# Fitting a nanobody to acyl carrier protein

The surface this nanobody covers is a patch of short helices and connecting loops, where aromatic and aliphatic side chains lie among charged ones. It belongs to an acyl carrier protein from Pseudomonadota.

Target sequence: MRNDNGDMPSKDQVIETVLDILVRITGLDEREQLSGATNPAKDLHVDTDDLSVFIAEVERHFHIDAPQVEWFGIDGTIESVSSLVLRHLSK

Starting nanobody: QVQLQESGGGLVQAGGSLRLSCVASGRIPSDYASVWFRQAPGKERKFVAAIFRGQTNDAESVKGRFTISRDNAKNTVHLQMNSLKPEDTAVYYCHSATLFPRNEYWGKGTQVTVSS

All structures and binding outcomes here are computed estimates, and none has been tested by experiment. Residues are numbered sequentially along each chain, without an antibody numbering scheme. Every mutation is in the binder and is made on the current lead, the best design so far.

## 1. A97F

Binder A97, in CDR3, only grazes target F72. What happens when A97F puts an aromatic ring there?

Result: The design is a far poorer predicted binder and is dropped. It has no reliable pose, so contacts cannot explain the loss, though the ring may simply lack room.

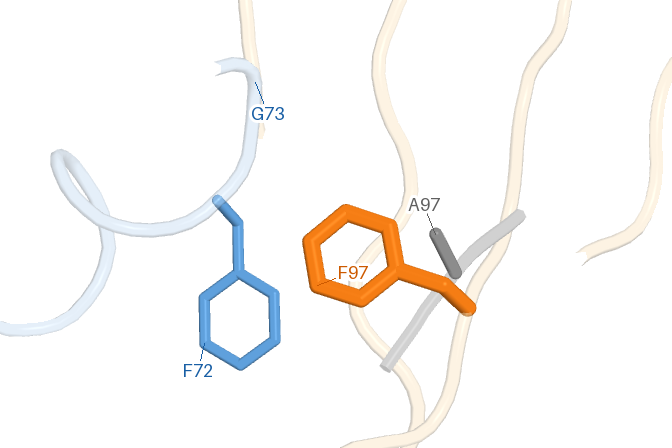
A97F, laid onto the earlier pose near target F72 and G73, with the old side chain gray, the new one orange and target residues blue. Only one of the repeated predictions is pictured each time, with dashes for its possible hydrogen bonds; a bond that most other predictions lack is treated as absent in the text.

## 2. F52Y and A97T

Binder F52, in CDR2, rests against target Q68, V69 and F72, while A97 skims target F72. How does the interface take a hydroxyl at each site, through F52Y and A97T?

Result: The modelled interaction gets much weaker, and the starting design stays. Both new residues keep the old contacts. Binder F100 gains target W71, but binder R102 loses target L51 and its hydrogen bond to the A41 backbone. This suggests a shift in CDR3, which either mutation could cause.

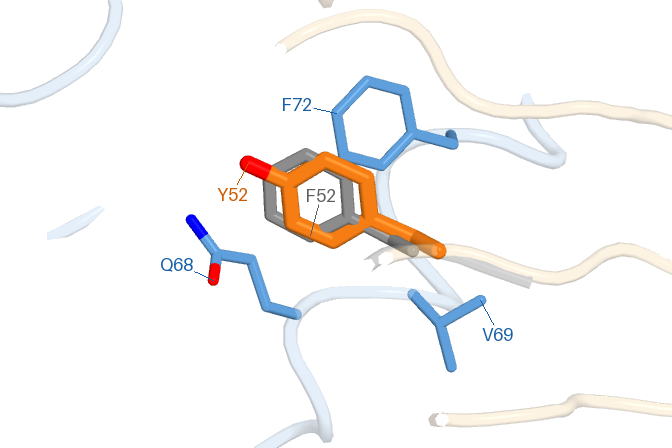
F52Y beside target Q68, V69 and F72.

## 3. I51S and L99I

Binder I51, in CDR2, hardly reaches target V69, whereas L99, in CDR3, lies against target I55, W71 and F72. What follows from the smaller, polar I51S together with the differently branched L99I?

Result: This pair underperforms badly in silico and is discarded. No dependable pose emerges. Serine may undermine CDR2, or isoleucine may fit the hydrophobic patch poorly, but the effects cannot be separated.

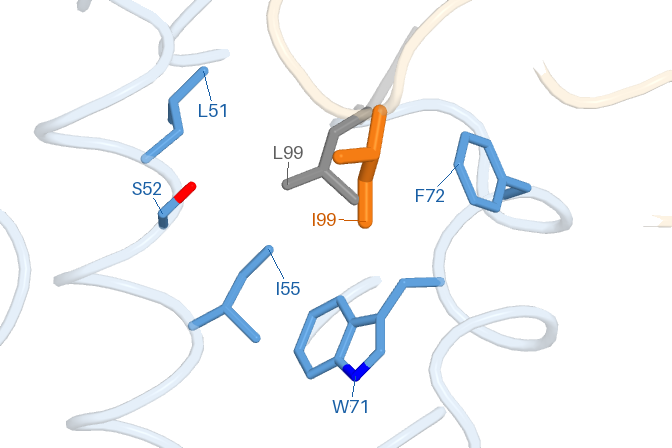
L99I with target L51, S52, I55, W71 and F72.

## 4. T56W and T98I

Binder T56, in CDR2, brushes target V69, and T98, in CDR3, brushes target F72. What does the hydrophobic bulk of T56W and T98I do?

Result: Predicted binding is far poorer, so neither is kept. The pose is too uncertain to show which mutation is responsible or why.

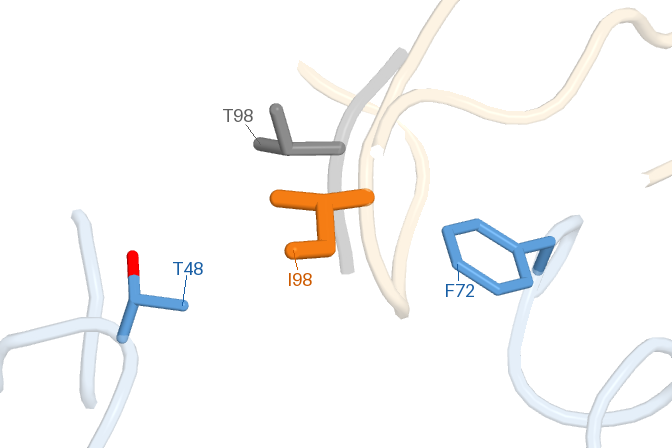
T98I, laid onto the earlier pose near target T48 and F72.

## 5. A33G and F52Y

Binder A33, in CDR1, touches target F72, which binder F52 also meets along with Q68 and V69. What if A33G removes a methyl group while F52Y adds a hydroxyl?

Result: The design is a better predicted binder and becomes the current lead. Y52 keeps the same partners, G33 only skims F72, and binder V35 now meets target F72 and G73. Binder R102 loses its hydrogen bond to the target V46 backbone.

Glycine may let F72 settle closer to the nanobody, although neither mutation is isolated. Since tyrosine is acceptable here, A97T becomes the likelier cause of the loss in design 2.

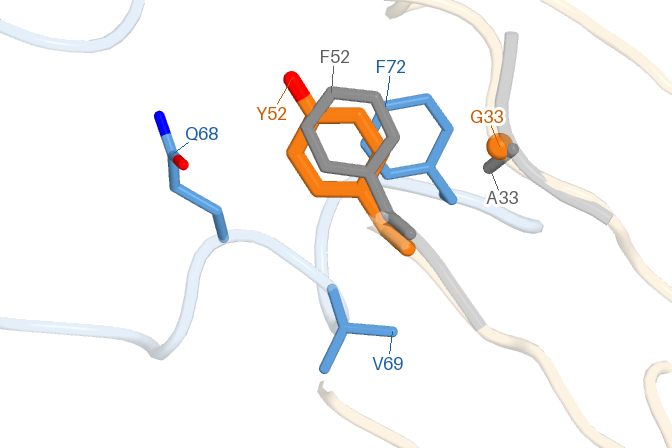
F52Y and A33G with target Q68, V69 and F72.

## 6. R102K

Binder R102, in CDR3, contacts target A41 and L51 and hydrogen-bonds to the A41 backbone. Does it matter if R102K carries the positive charge on lysine?

Result: Predicted binding is about the same, and the current lead keeps arginine. K102 still touches target L51 but trades A41 for a hydrogen bond to the V46 backbone. Either long, flexible donor seems able to find a backbone carbonyl here.

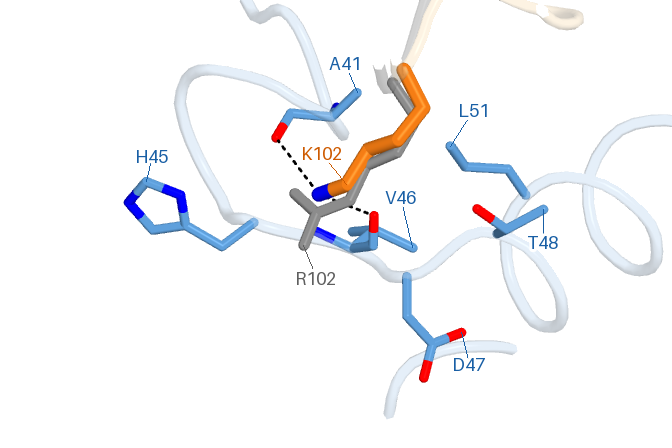
R102K among target A41, H45, V46, D47, T48 and L51.

## 7. T98Y and R102G

Binder T98 makes only glancing contact with target F72, while R102 reaches target A41 and L51. How does CDR3 respond when T98Y adds a ring and R102G removes a side chain?

Result: The design underperforms by a wide margin in silico and is set aside. Y98 meets target T48, and G102 has no lasting contact. Binder A97 and L99 gain packing, but V35 and F37 leave target G73, and Q55 leaves target V69. Losing arginine and accommodating tyrosine may both disturb the fit.

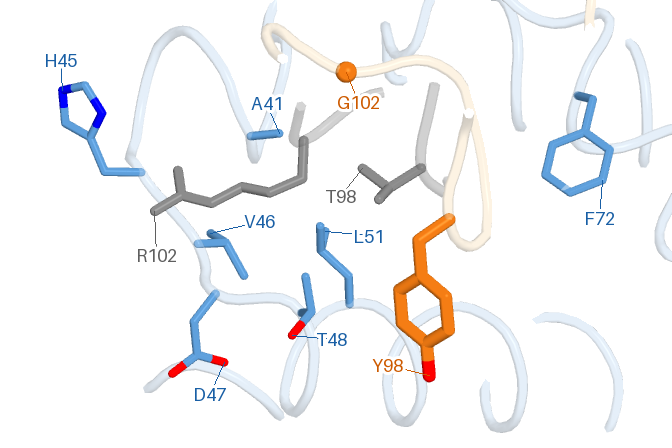
R102G and T98Y with target A41, V46, T48, L51 and F72.

## 8. Q55T and F100I

Binder Q55, in CDR2, touches target V69. F100, in CDR3, nestles among target P40, L51, F54, I55, G76 and V81, with a backbone-to-backbone hydrogen bond to G76. What comes of the smaller, branched side chains of Q55T and F100I?

Result: The modelled interaction gets weaker, and the current lead stands. T55 retains V69, but I100 touches only target T48 and L51, without the hydrogen bond. Vacating the hydrophobic pocket is the likelier cause, though Q55T may contribute.

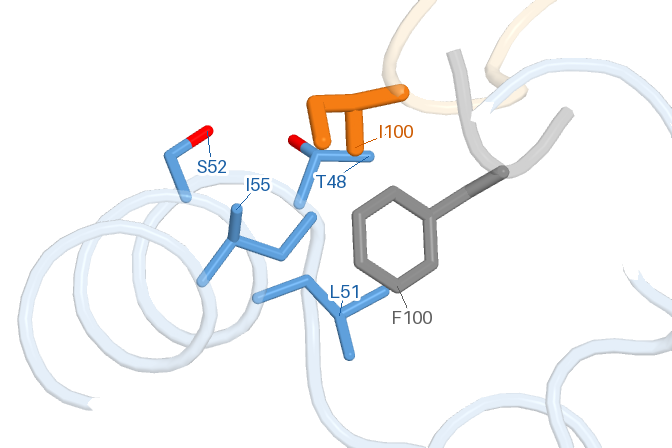
F100I near target T48, L51, S52 and I55, with the old binder laid onto the new pose.

## 9. P101G

Binder P101, in CDR3, lightly touches target A41, K42, I74 and D75. What happens when P101G exchanges rigid proline for flexible glycine?

Result: The design outperforms the current lead in silico and replaces it. G101 merely grazes K42, but neighbouring F100 gains packing with target W71 and a hydrogen bond from its backbone to target N39. Binder Q55 also bonds to the target Q68 backbone. Meanwhile, binder V35 and F37 lose target G73, and L99 loses target W71. A freer backbone probably lets F100 seat more favorably.

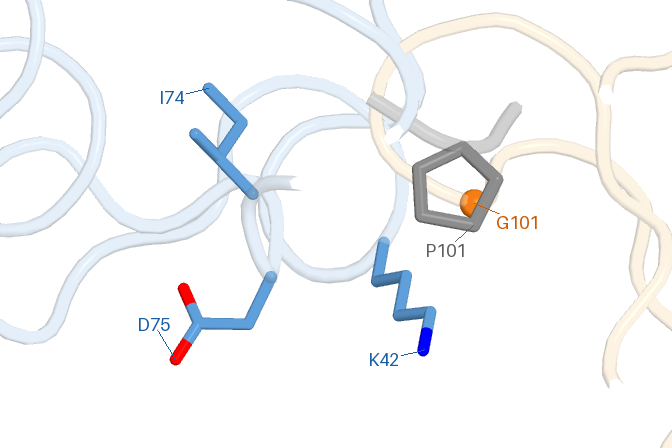
P101G beside target K42, I74 and D75.

## 10. Q55E and N103D

Binder Q55 now rests on target V69 and hydrogen-bonds to the Q68 and V69 backbone. N103, in CDR3, has no steady target partner. What is the effect of making both acidic with Q55E and N103D?

Result: The modelled interaction is essentially unchanged, and neither mutation is adopted. E55 still touches V69 but loses the hydrogen bonds, as expected of a carboxylate, which cannot donate them. D103 stays unengaged. Those bonds appear dispensable, unless the mutations offset each other.

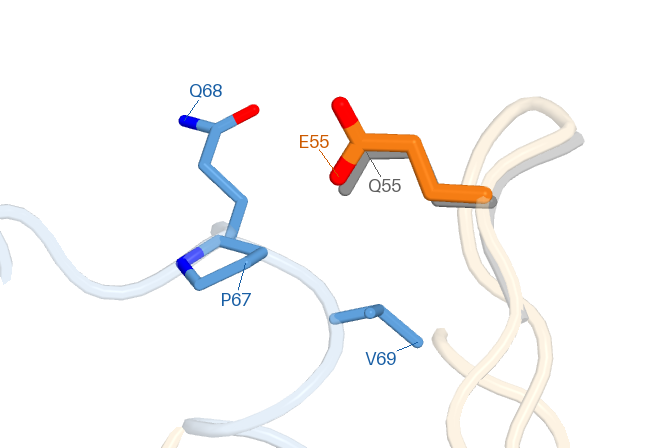
Q55E next to target P67, Q68 and V69.

## 11. Y52L and N57I

In CDR2, binder Y52 covers target Q68, V69 and F72, and N57 meets target V69 and E70. How do the aliphatic replacements Y52L and N57I fare?

Result: They give a poorer predicted binder and are not carried forward. Both positions keep their partners, and binder L99 gains target L51 and W71, while Q55 loses its bond to target Q68. These changes do not clearly explain the outcome. Leucine may match the surface less closely than a flat ring, but N57I could also matter.

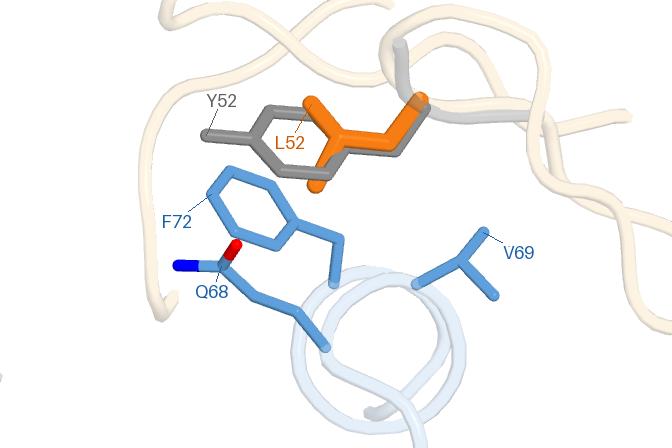
Y52L against target Q68, V69 and F72.

## 12. G33Q

Binder G33 scarcely touches target F72. What does G33Q bring by placing a long polar side chain there?

Result: The modelled interaction becomes far weaker, so glycine stays. Q33 lies against F72 and hydrogen-bonds to the backbone of target V69 and G73, and binder L99 and F100 gain some packing. However, binder F47 loses target G73, F100 loses target P40, and Q55 loses its bond to target Q68. Glutamine probably crowds the interface, at a cost its new bonds cannot repay.

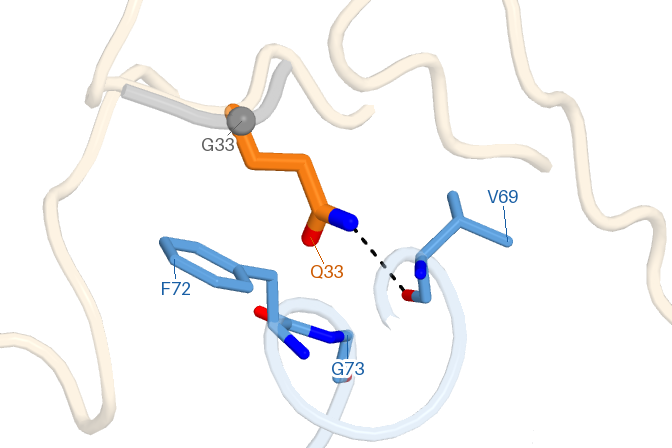
G33Q with target V69, F72 and G73.

## 13. Y52T

The ring of binder Y52 spans target Q68, V69 and F72. What if Y52T offers a hydroxyl on a short side chain?

Result: This is a much poorer predicted binder, and tyrosine remains. T52 reaches V69 and F72 but not Q68. Binder L99 gains target W71, while R102 loses target L51. As a lone mutation, Y52T suggests that the ring's breadth matters more than having a hydroxyl.

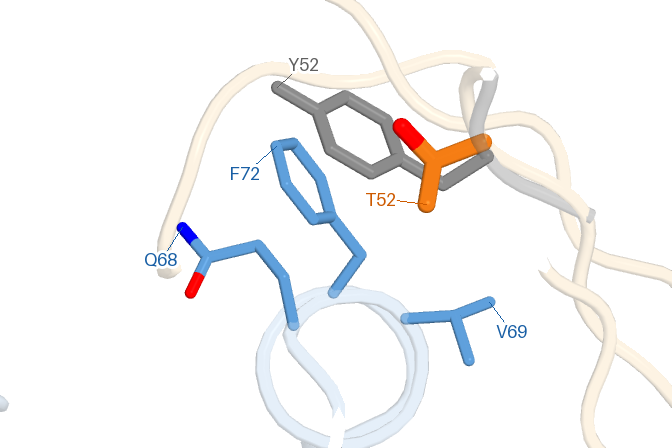
Y52T beside target Q68, V69 and F72.

## 14. Y52F and N57L

Binder Y52 contacts target Q68, V69 and F72, with N57 alongside on target V69 and E70. What happens when Y52F and N57L remove their polar groups?

Result: The design performs about equally in silico, leaving the current lead in place. Both residues keep their contacts. The tyrosine hydroxyl looks optional, which hints that A33G drives the gain in design 5, although N57L complicates that comparison.

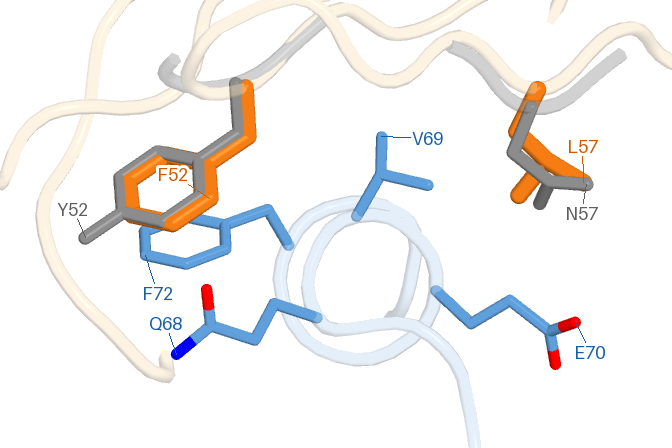
Y52F and N57L with target Q68, V69, E70 and F72.

## 15. F100Y

Binder F100 sits among target P40, L51, F54, I55, W71, G76 and V81, its backbone bonded to target N39. How does this site receive the hydroxyl of F100Y?

Result: Predicted binding falls sharply, and phenylalanine is retained. Y100 keeps only L51 and I55 and loses the N39 bond, while binder Q55 loses its bond to target Q68. The pocket likely offers neither room nor a polar partner for the hydroxyl. Together with design 8, this points to a need for both ring shape and nonpolar character.

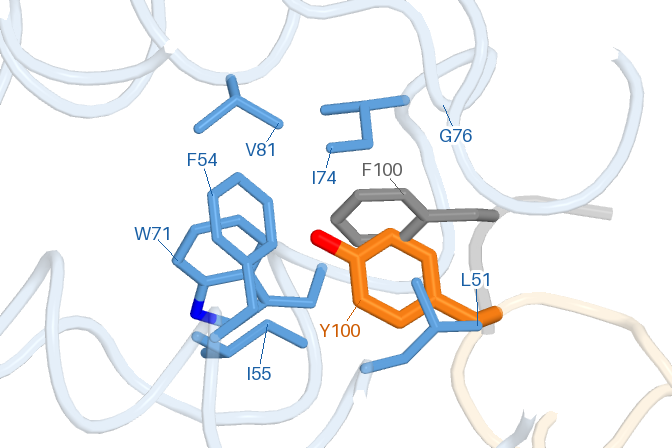
F100Y with target L51, F54, I55, W71, I74, G76 and V81.

## 16. Y52F and T98P

Binder Y52 lies on target Q68, V69 and F72, while T98 just reaches target F72. What follows when Y52F is paired with T98P?

Result: The pair underperforms heavily in silico and is dropped. Local contacts persist and binder L99 gains target W71, but F100 loses its bond to target N39 and R102 loses target L51. Because Y52F is tolerated in design 14, proline is the likelier cause, perhaps by constraining the CDR3 backbone.

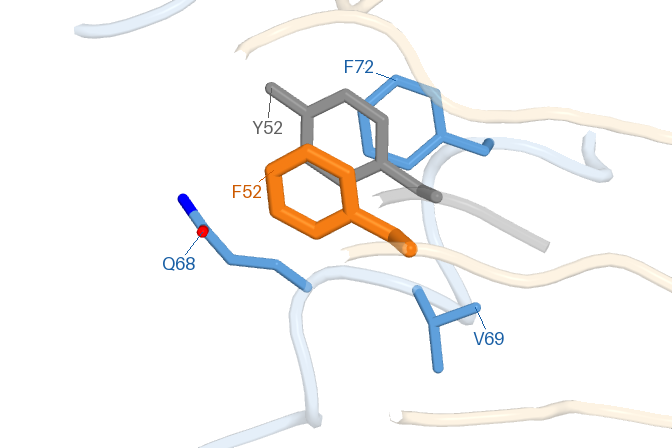
Y52F against target Q68, V69 and F72.

## 17. R102W

In the current lead, binder R102 touches target A41 and L51 and hydrogen-bonds to the V46 backbone. What does the broad, neutral ring of R102W do here?

Result: The modelled interaction weakens, and arginine stays. W102 spreads over target A41, H45, V46, D47 and T48, but loses L51 and the hydrogen bond. Given that lysine is tolerated, a flexible, positive donor probably suits this acidic neighbourhood better than wider packing does.

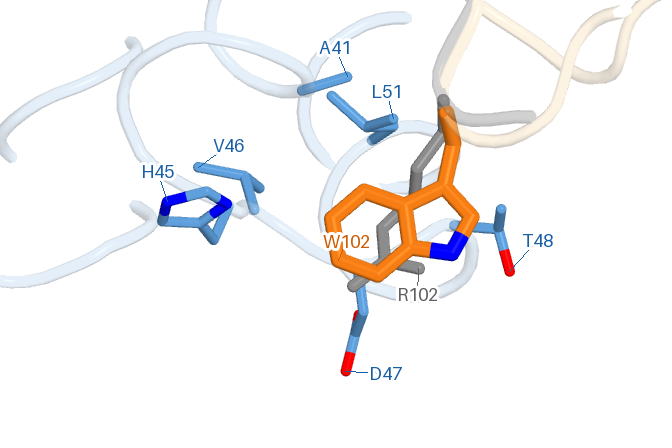
R102W among target A41, H45, V46, D47, T48 and L51.

## What this target wants from a binder

The best overall is design 9, which carries A33G, F52Y and P101G. It is a far better predicted binder than the starting nanobody, and its interface is modelled with confidence.

Final sequence: QVQLQESGGGLVQAGGSLRLSCVASGRIPSDYGSVWFRQAPGKERKFVAAIYRGQTNDAESVKGRFTISRDNAKNTVHLQMNSLKPEDTAVYYCHSATLFGRNEYWGKGTQVTVSS

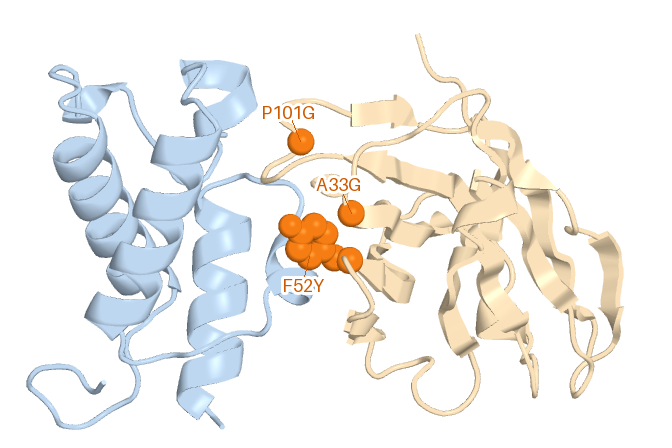
The final complex, with the target pale blue, the binder pale orange and side chains that differ from the start as orange spheres.

The predictions favor phenylalanine at binder position 100, filling the pocket formed by target P40, L51, F54, I55, W71, G76 and V81. Beside it, binder L99 covers target I55 and F72, and glycine at 101 appears to help the loop settle. Position 102 suits arginine or lysine, which can bond to the target backbone, while binder E104 forms a salt bridge with target K42.

Around target Q68, V69 and F72, the predictions favor an aromatic ring at binder position 52 and very little bulk at 33. Binder Q55 and N57 add contacts but seem more tolerant of change, and framework F47 rests on target G73.

The models argue against tyrosine at binder position 100, threonine at 52, glutamine at 33 and tryptophan at 102. They also favor leaving A97 and T98 alone, although most of that evidence comes from paired mutations. New contacts do not by themselves improve predicted binding, and on this surface the gains come with designs that make room around the existing anchors.